How does a binder grip a mostly helical surface where greasy methionines lie among charged lysines, glutamates and aspartates? Covering nonpolar side chains is generally favorable, but taking water away from a charge has a cost unless a partner replaces it. That is the problem a nanobody faces at this site on a CarD family transcriptional regulator from Eubacteriales.

Target sequence: MYQIGDNIAYPMQGAGTITDIQHSESGEETESYYILSLPFSKMNVMIPVSSSGKVGVRPVISKDEIMQVMKTLGEETQPMPSNWNRRFRENTEKLKTGDIYVVAGVVRDLVRSDRNKKLSTGENKLLNNAKQILESELVLAGGITLDEAETMVLDHI

Starting nanobody: EVKLVESGGGLVQPGGSLRLSCAASGFTISSYIMGWYRQTPGKQRDLVADIFNTGITIYGDSVKGRFTISRDNTKNTVYLQMNSLKPEDTAVYYCAAHDYGGSGAPYWGQGTQVTVSS

Backbone model:
Amino acid sequence: MYQIGDNIAYPMQGAGTITDIQHSESGEETESYYILSLPFSKMNVMIPVSSSGKVGVRPVISKDEIMQVMKTLGEETQPMPSNWNRRFRENTEKLKTGDIYVVAGVVRDLVRSDRNKKLSTGENKLLNNAKQILESELVLAGGITLDEAETMVLDHI
Amino acid sequence: EVKLVESGGGLVQPGGSLRLSCAASGFTISSYIMGWYRQTPGKQRDLVADIFNTGITIYGDSVKGRFTISRDNTKNTVYLQMNSLKPEDTAVYYCAAHDYGGSGAPYWGQGTQVTVSS
């Protein structure tokens, strides 16, 4: 069970700090929720305590693991399907894993694709989501600003 | 041959200061993430500080506010200014270069001993 002040990662949403644990009673049952504050958003995210493990909530990576993220950003572009529907689905499934190294790969590959030829509107939205996931975790793991995290990411692709 | 050579270690009293240097040869540091790590016997190396080619720095929690990493690309050298030293800072300090354009492991120096005696 996580505590107020813990930094956690939530798949597809990104990394944030638990600012509160709220309890809601409805009839005879009590439901508990983590209130997660994300660096890139003024809106909080609520995560049911009882399902947090099932949905893939985990602690934020360590400072030492940041270097492995940076190494992943510098690795060769992975082949992507030529069919844009399949490409979009595959990248979306990668983000759902919640694995930061997989997410870093998606960011790298879409940034390089965008540099070569501008992404479609849908792919651009996917890239923006992937960047927010990656950068929020770097902010919390590294104790850096969101602008610094974005500069760090883009400079190493 | 790639080489990282640390210097500036030594014995210092608590509250004192030391400045470590890491001279690189066989490559230019300008496109690398440079860092300082430390190790006590029987433990894994811990991050002290990293400095990115952009100047962005990341510090270990125990040294933030006391240590300052810097780089001088024209001298191919990285520095670690260590202030307000504590006995807990006693370790072998290693310089590292992270090659994010290649597939190789980080380059490491031989280490320099820092001893803070109370």
């Amino acid at each position: 069970m996580y505590q107020i002040g813990d930094n956690i990662a939530y798949p597809m949403q990104g990394a944030g700090t638990i600012t509160d644990i709220q309890h809601s009673e409805s009839g005879e049952e009590t439901e508990s929720y983590y209130i997660l504050s994300l660096p890139f958003s003024k809106m909080n995210v609520m995560i049911p305590v009882s399902s947090s493990g099932k949905v893939g909530v985990r602690p934020v990576i360590s400072k030492d693991e940041i270097m492995q993220v940076m190494k992943t950003l510098g690795e060769e572009t992975q082949p992507m399907p030529s069919n844009w529907n399949r490409r979009f689905r595959e990248n979306t499934e990668k983000l759902k894993t919640g694995d930061i190294y997989v997410v870093a790969g998606v960011v790298r590959d879409l940034v390089r694709s965008d540099r070569n030829k501008k992404l479609s509107t849908g792919e651009n939205k996917l890239l923006n989501n992937a960047k927010q996931i990656l950068e929020s975790e770097l902010v919390l793991a590294g104790g850096i600003t969101l602008d610094e995290a974005e500069t760090m990411v883009l400079d190493h692709i | 041959e790639v080489k990282l050579v640390e210097s500036g270690g030594g014995l210092v009293q608590p509250g004192g200061s030391l400045r470590l240097s890491c001279a690189a040869s066989g490559f230019t540091i300008s496109s690398y993430i440079m860092g300082w790590y430390r190790q006590t016997p029987g433990k894994q190396r811990d991050l002290v500080a990293d400095i990115f080619n952009t100047g962005i720095t990341i510090y270990g929690d125990s040294v933030k506010g006391r240590f300052t990493i810097s780089r001088d690309n024209t001298k191919n050298t990285v520095y670690l200014q260590m202030n307000s030293l504590k006995p807990e800072d006693t370790a072998v300090y290693y310089c590292a270069a992270h090659d994010y354009g290649g597939s190789g492991a980080p380059y490491w120096g031989q280490g320099t001993q820092v001893t803070v005696s109370s």

However believable they look, all structures and binding outcomes here are computed rather than measured. Residues are numbered sequentially along each chain, not by an antibody scheme. Each design is made from, and compared with, the best so far, called the incumbent.

## Positions 33 and 54

What happens when the binder takes I33Q in CDR1 and T54R in CDR2? Predicted binding is reduced, and the start remains the incumbent. I33 rests against the target's M67, M70 and H156, and T54 against its D155. Glutamine may suit the methionines poorly, but the variant cannot be placed reliably, and either mutation could be responsible.

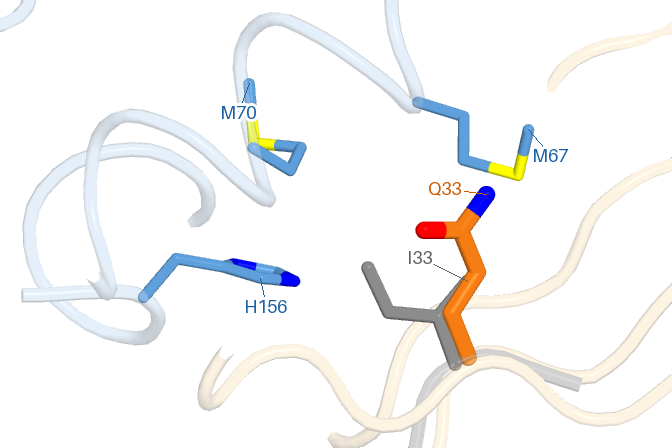
I33Q beside target M67, M70 and H156, with the old side chain gray, the new one orange and target residues blue. These views use one predicted model apiece and draw its polar contacts as dashes; the discussion ignores those that don't recur across predictions.

## Positions 56 and 98

How does I56F in CDR2 fare alongside H98E in CDR3? The pair scores far below the incumbent. I56 normally meets the target's E148, T151 and M152, while H98 covers its M67. No dependable pose emerges, so crowding by the ring and an unwelcome charge beside methionine are only possibilities.

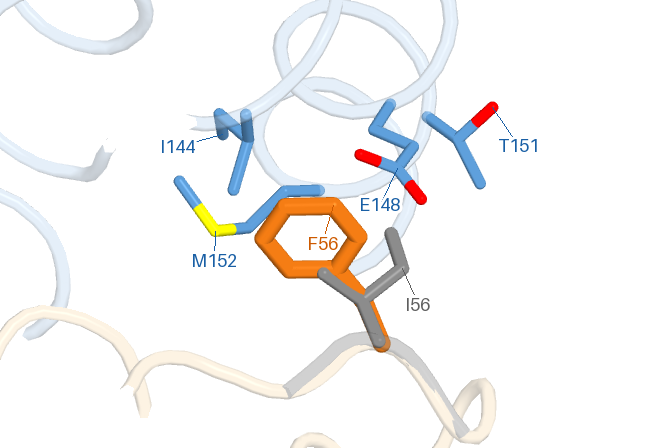
I56F laid onto the earlier pose, with target I144, E148, T151 and M152.

## Position 54

What does removing one methyl group, through T54S, do? It is predicted to boost binding greatly, and this design becomes the incumbent. Threonine presses on the target's D155, whereas serine only grazes it, and binder N53 loses its hydrogen bond to that aspartate. A smaller residue may let the loop settle more comfortably, but the contacts alone do not explain the gain.

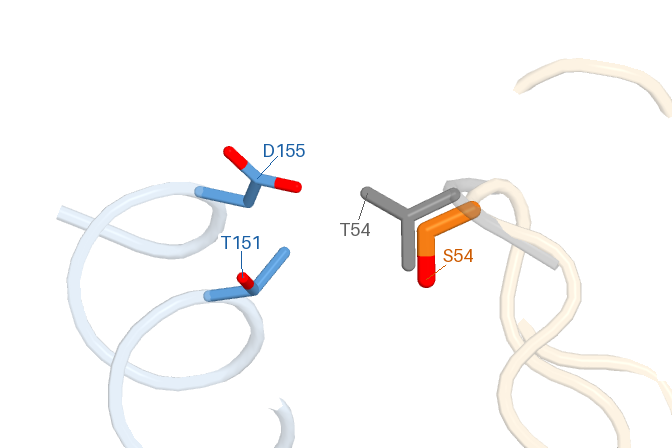
T54S with target T151 and D155.

## Position 59

Does it matter if CDR2 trades a ring for an acid in Y59D? Predicted binding is improved, and D59 joins S54 in the incumbent. The tyrosine hardly reaches the target's K63, while the new residue has a backbone hydrogen bond with it. That bond may help, as may a negative charge near lysine.

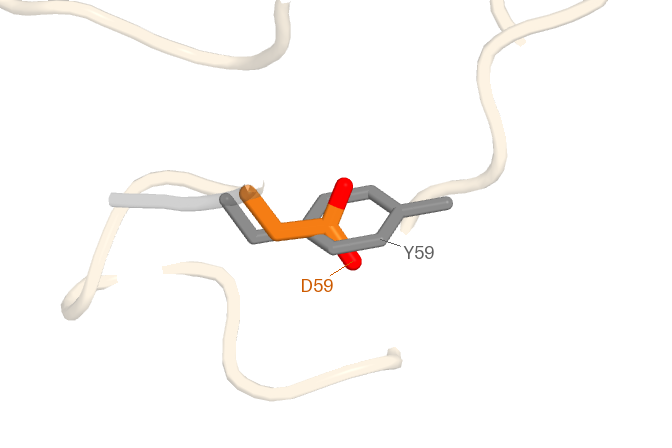
Y59D, with no target residue close enough to be drawn.

## Asparagine at 56

What follows from I56N, which puts an amide in place of a similarly sized hydrocarbon? It is expected to reduce affinity sharply and is dropped. The binder adopts a different pose, exchanging isoleucine's packing against target E148, T151 and M152 for a hydrogen bond to the backbone of target G143. The polar contact apparently cannot replace the nonpolar fit.

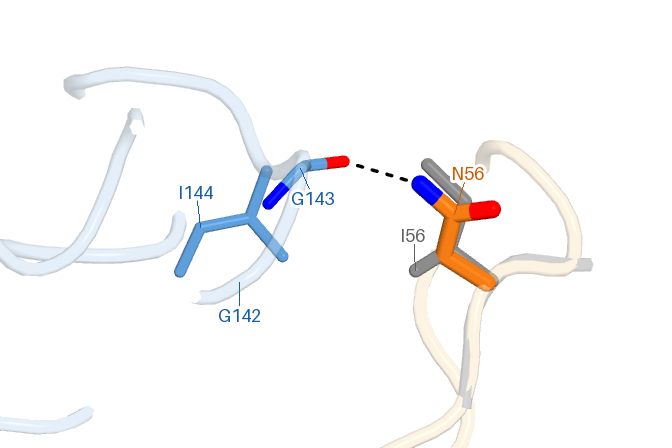
I56N with target G142, G143 and I144, the old binder laid onto the new pose.

## Position 52

And how does the same amide fare elsewhere in CDR2, as F52N? This design falls far below the incumbent. F52 lies against the target's M70, M152 and H156, and without it the model finds no trustworthy arrangement. Since the mutation stands alone, it suggests that this patch needs the broad nonpolar face of the ring.

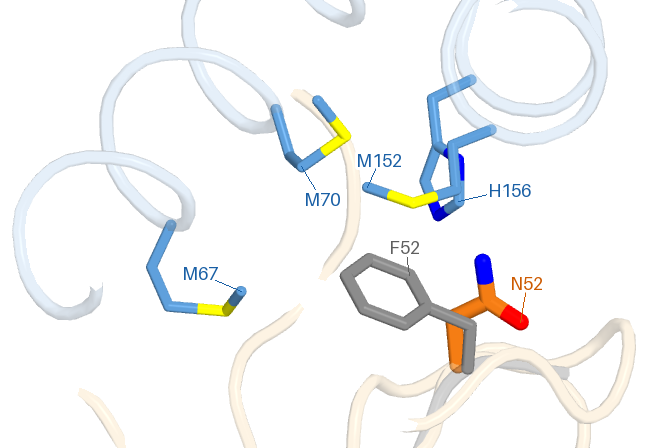
F52N laid onto the earlier pose, with target M67, M70, M152 and H156.

## Positions 58 and 100

What comes of combining I58S in CDR2 with Y100Q in CDR3? Predicted binding is greatly reduced, so neither is kept. In the incumbent, I58 contacts target K63, I66 and G142, and Y100 contacts target M70 and H156. Both mutations remove nonpolar surface, a plausible cause, although the new pose is uncertain and their effects cannot be separated.

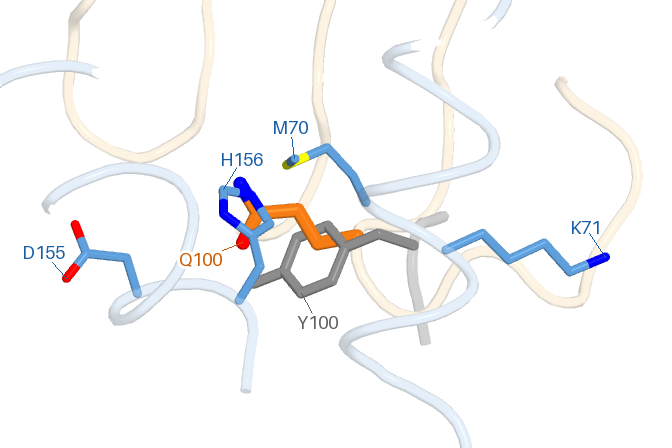
Y100Q laid onto the earlier pose, with target M70, K71, D155 and H156.

## Positions 52 and 104

Where does F52L, paired with G104E in CDR3, leave the design? It scores far below the incumbent and has no reliable pose. G104 only skims the target's K71, while F52 covers its M70, M152 and H156. Leucine is nonpolar but may be too small to replace the ring, though losing a flexible glycine could also matter.

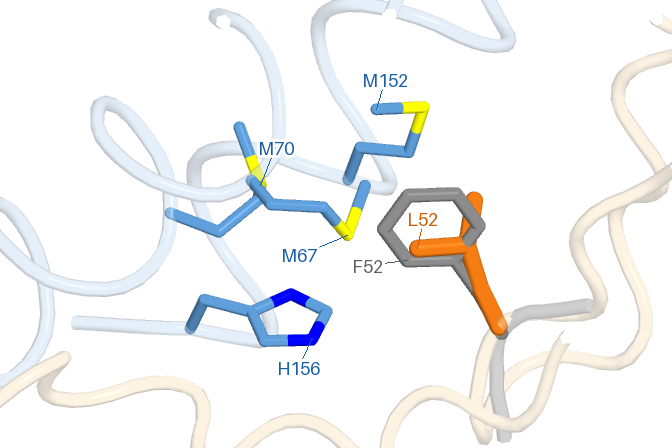
F52L laid onto the earlier pose, with target M67, M70, M152 and H156.

## Proline at 56

How does CDR2 respond to I56P? The mutation is predicted to diminish binding severely, and isoleucine stays. Proline still meets the target's E148 and M152 but loses its T151. Shorter reach and a constrained backbone are likely reasons, suggesting that shape counts here as well as nonpolar character.

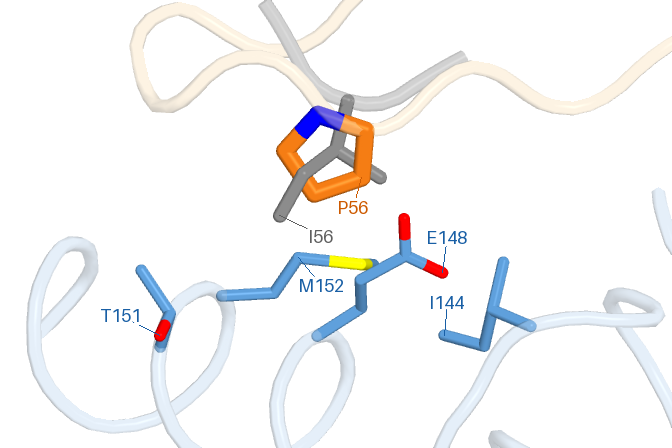
I56P with target I144, E148, T151 and M152.

## Position 102

What if CDR3 gains a side chain through G102N? Predicted binding is essentially unchanged, and the incumbent keeps its glycine. Both residues merely brush the target's K71, so there is probably little at this edge for an amide to gain or disturb.

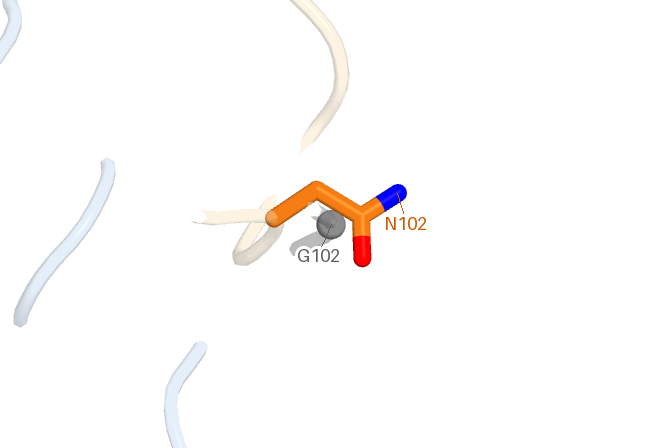
G102N, with no target residue near enough to be drawn.

## Leucine at 33, phenylalanine at 54

What is the joint effect of I33L and S54F? They are expected to reduce affinity substantially and are discarded. I33 fits against target M67, M70 and H156, while S54 lightly touches target T151 and D155. Shifted branching at 33 or added bulk at 54 could spoil the fit, but there is no credible pose to show which.

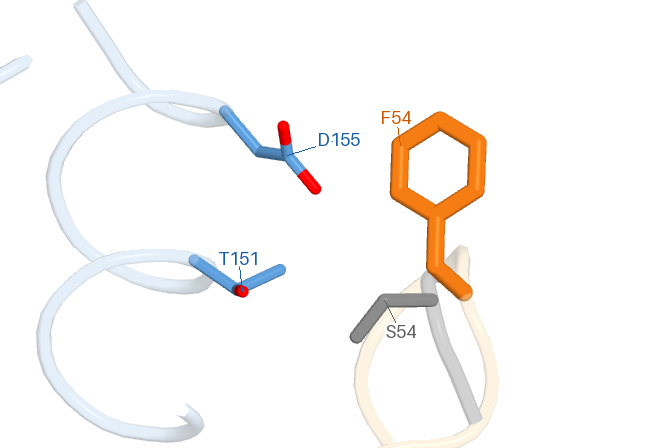
S54F laid onto the earlier pose, with target T151 and D155.

## Positions 59 and 101

What happens if D59Y restores the tyrosine while G101R adds a charge to CDR3? The design scores about level with the incumbent, which stays. The backbone hydrogen bond with target K63 fades to a glancing contact. Binder G101 just reaches target G74, and the arginine just reaches target D155. Given the earlier result for Y59D, arginine may offset a loss, but it is not tested alone.

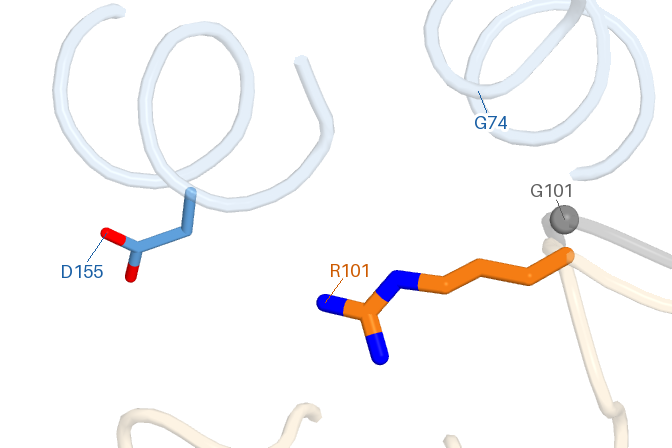
G101R with target G74 and D155.

## Positions 33 and 52

How do I33L and F52H perform together? Predicted binding drops steeply, leaving the incumbent in place. Leucine keeps the target's M67 but loses its M70 and H156, while histidine keeps the target's M152 and H156 but also loses M70. Uncovering that methionine from both positions may explain the result, though neither mutation can be blamed alone. New packing between binder S54 and target D155 does not make up for it.

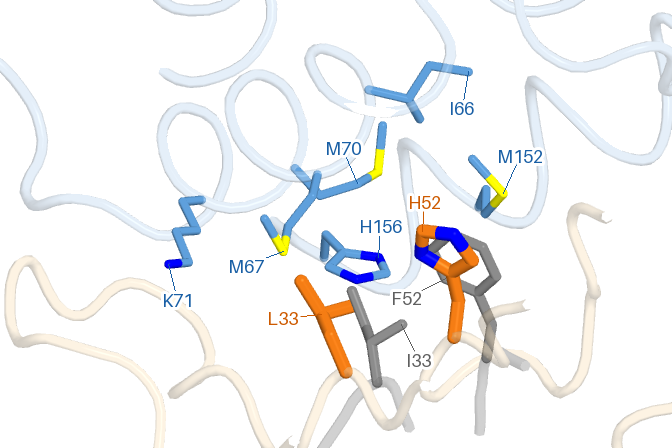
F52H and I33L with target I66, M67, M70, K71, M152 and H156.

## Positions 52 and 101

What about F52E together with G101S? This pair scores far below the incumbent, with no convincing pose. G101 has only a faint contact with target G74, whereas F52 spans target M70, M152 and H156. A carboxylate facing methionines is the likelier problem, in keeping with F52N.

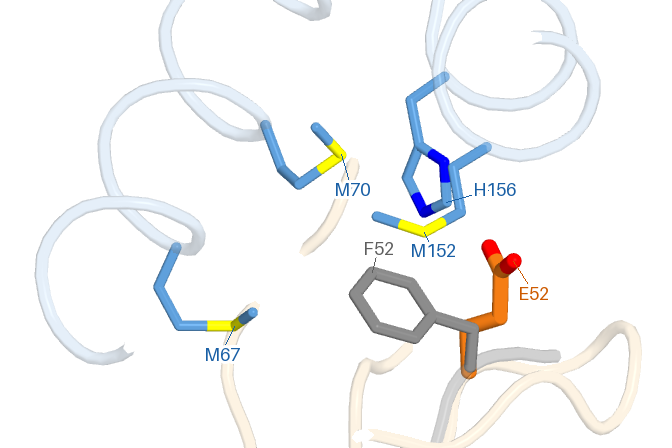
F52E laid onto the earlier pose, with target M67, M70, M152 and H156.

## Positions 54 and 100

Which way do S54L and Y100N move the design? They are predicted to diminish binding and are not kept. Leucine presses on target D155, which serine only grazes. Asparagine gives up tyrosine's contact with target M70, but stays against target H156 and hydrogen bonds to its backbone. Binder N53 also meets H156, and binder G101 forms a backbone-to-backbone hydrogen bond with target K71. These added contacts do not explain the decline, although a cost for bulk at 54 would agree with T54S.

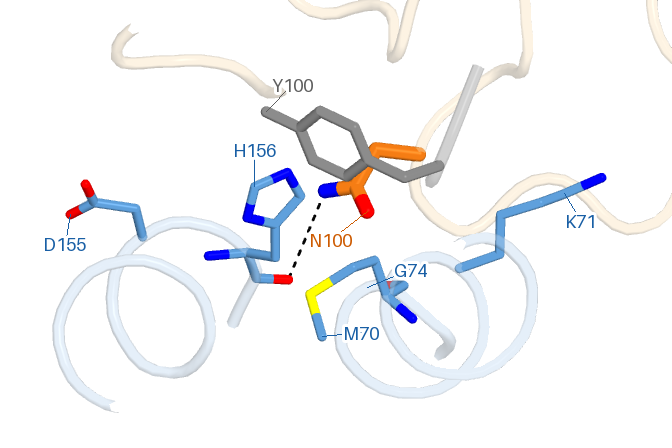
Y100N with target M70, K71, G74, D155 and H156.

## Valine at 100

What does Y100V do on its own? Predicted binding is about the same, so the incumbent retains tyrosine. Valine preserves the contacts with target M70 and H156 and adds one with target K71. An aromatic ring therefore appears unnecessary at this position.

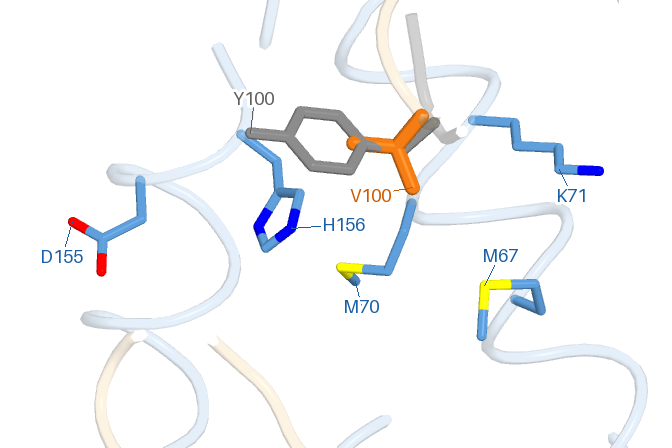
Y100V with target M67, M70, K71, D155 and H156.

## Positions 50 and 100

How does D50V in CDR2 combine with Y100M? The pair is expected to enhance affinity, and both mutations enter the incumbent. Valine sits against the target's M67, which aspartate scarcely reaches, while the binder's new methionine keeps target H156 and lets go of target M70. Replacing a charge with hydrocarbon beside M67 is a reasonable explanation, but no design isolates it.

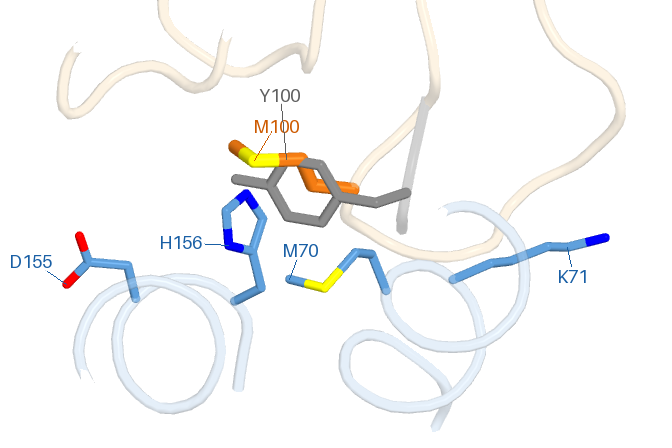
Y100M with target M70, K71, D155 and H156.

## What this target wants

The best design overall carries D50V, T54S, Y59D and Y100M. It scores far above the start, and its interface is modelled with confidence.

Final nanobody: EVKLVESGGGLVQPGGSLRLSCAASGFTISSYIMGWYRQTPGKQRDLVAVIFNSGITIDGDSVKGRFTISRDNTKNTVYLQMNSLKPEDTAVYYCAAHDMGGSGAPYWGQGTQVTVSS

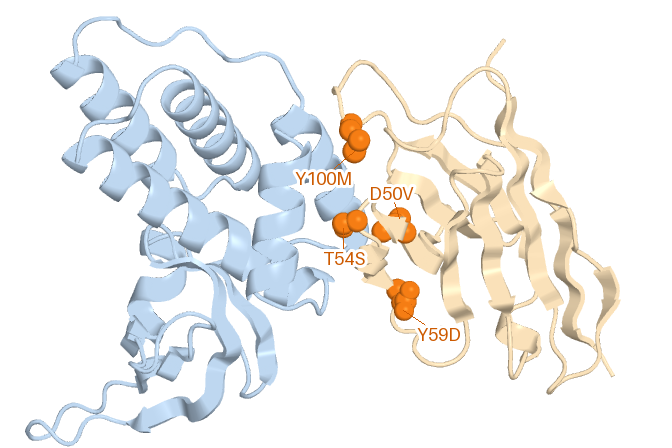
The whole final complex, with the target pale blue, the binder pale orange and side chains that differ from the start as orange spheres.

The predictions favor a closely fitted nonpolar cover over the target's M67, M70 and M152. The clearest preferences are phenylalanine at binder position 52 and isoleucine at 56, where single replacements cause large predicted losses. Binder I33, I58 and H98 extend this packing and look worth keeping, although they are changed only in pairs. Valine at 50 adds to the cover and is favored together with methionine at 100.

Around that core, the predictions favor a small serine at binder position 54 and aspartate at 59. The target's K63 packs against framework L47 and forms a salt bridge with framework D61, neither of which is varied. CDR3 offers some latitude, accepting valine at 100 and asparagine at 102 with little predicted change.

The modelled results argue against polar or charged replacements over the methionines, reshaping the side chains at 52 and 56, and probably bulk at 54. They also caution against judging a mutation by the contacts it adds, since a design here can gain hydrogen bonds and score lower, or lose one and score far higher.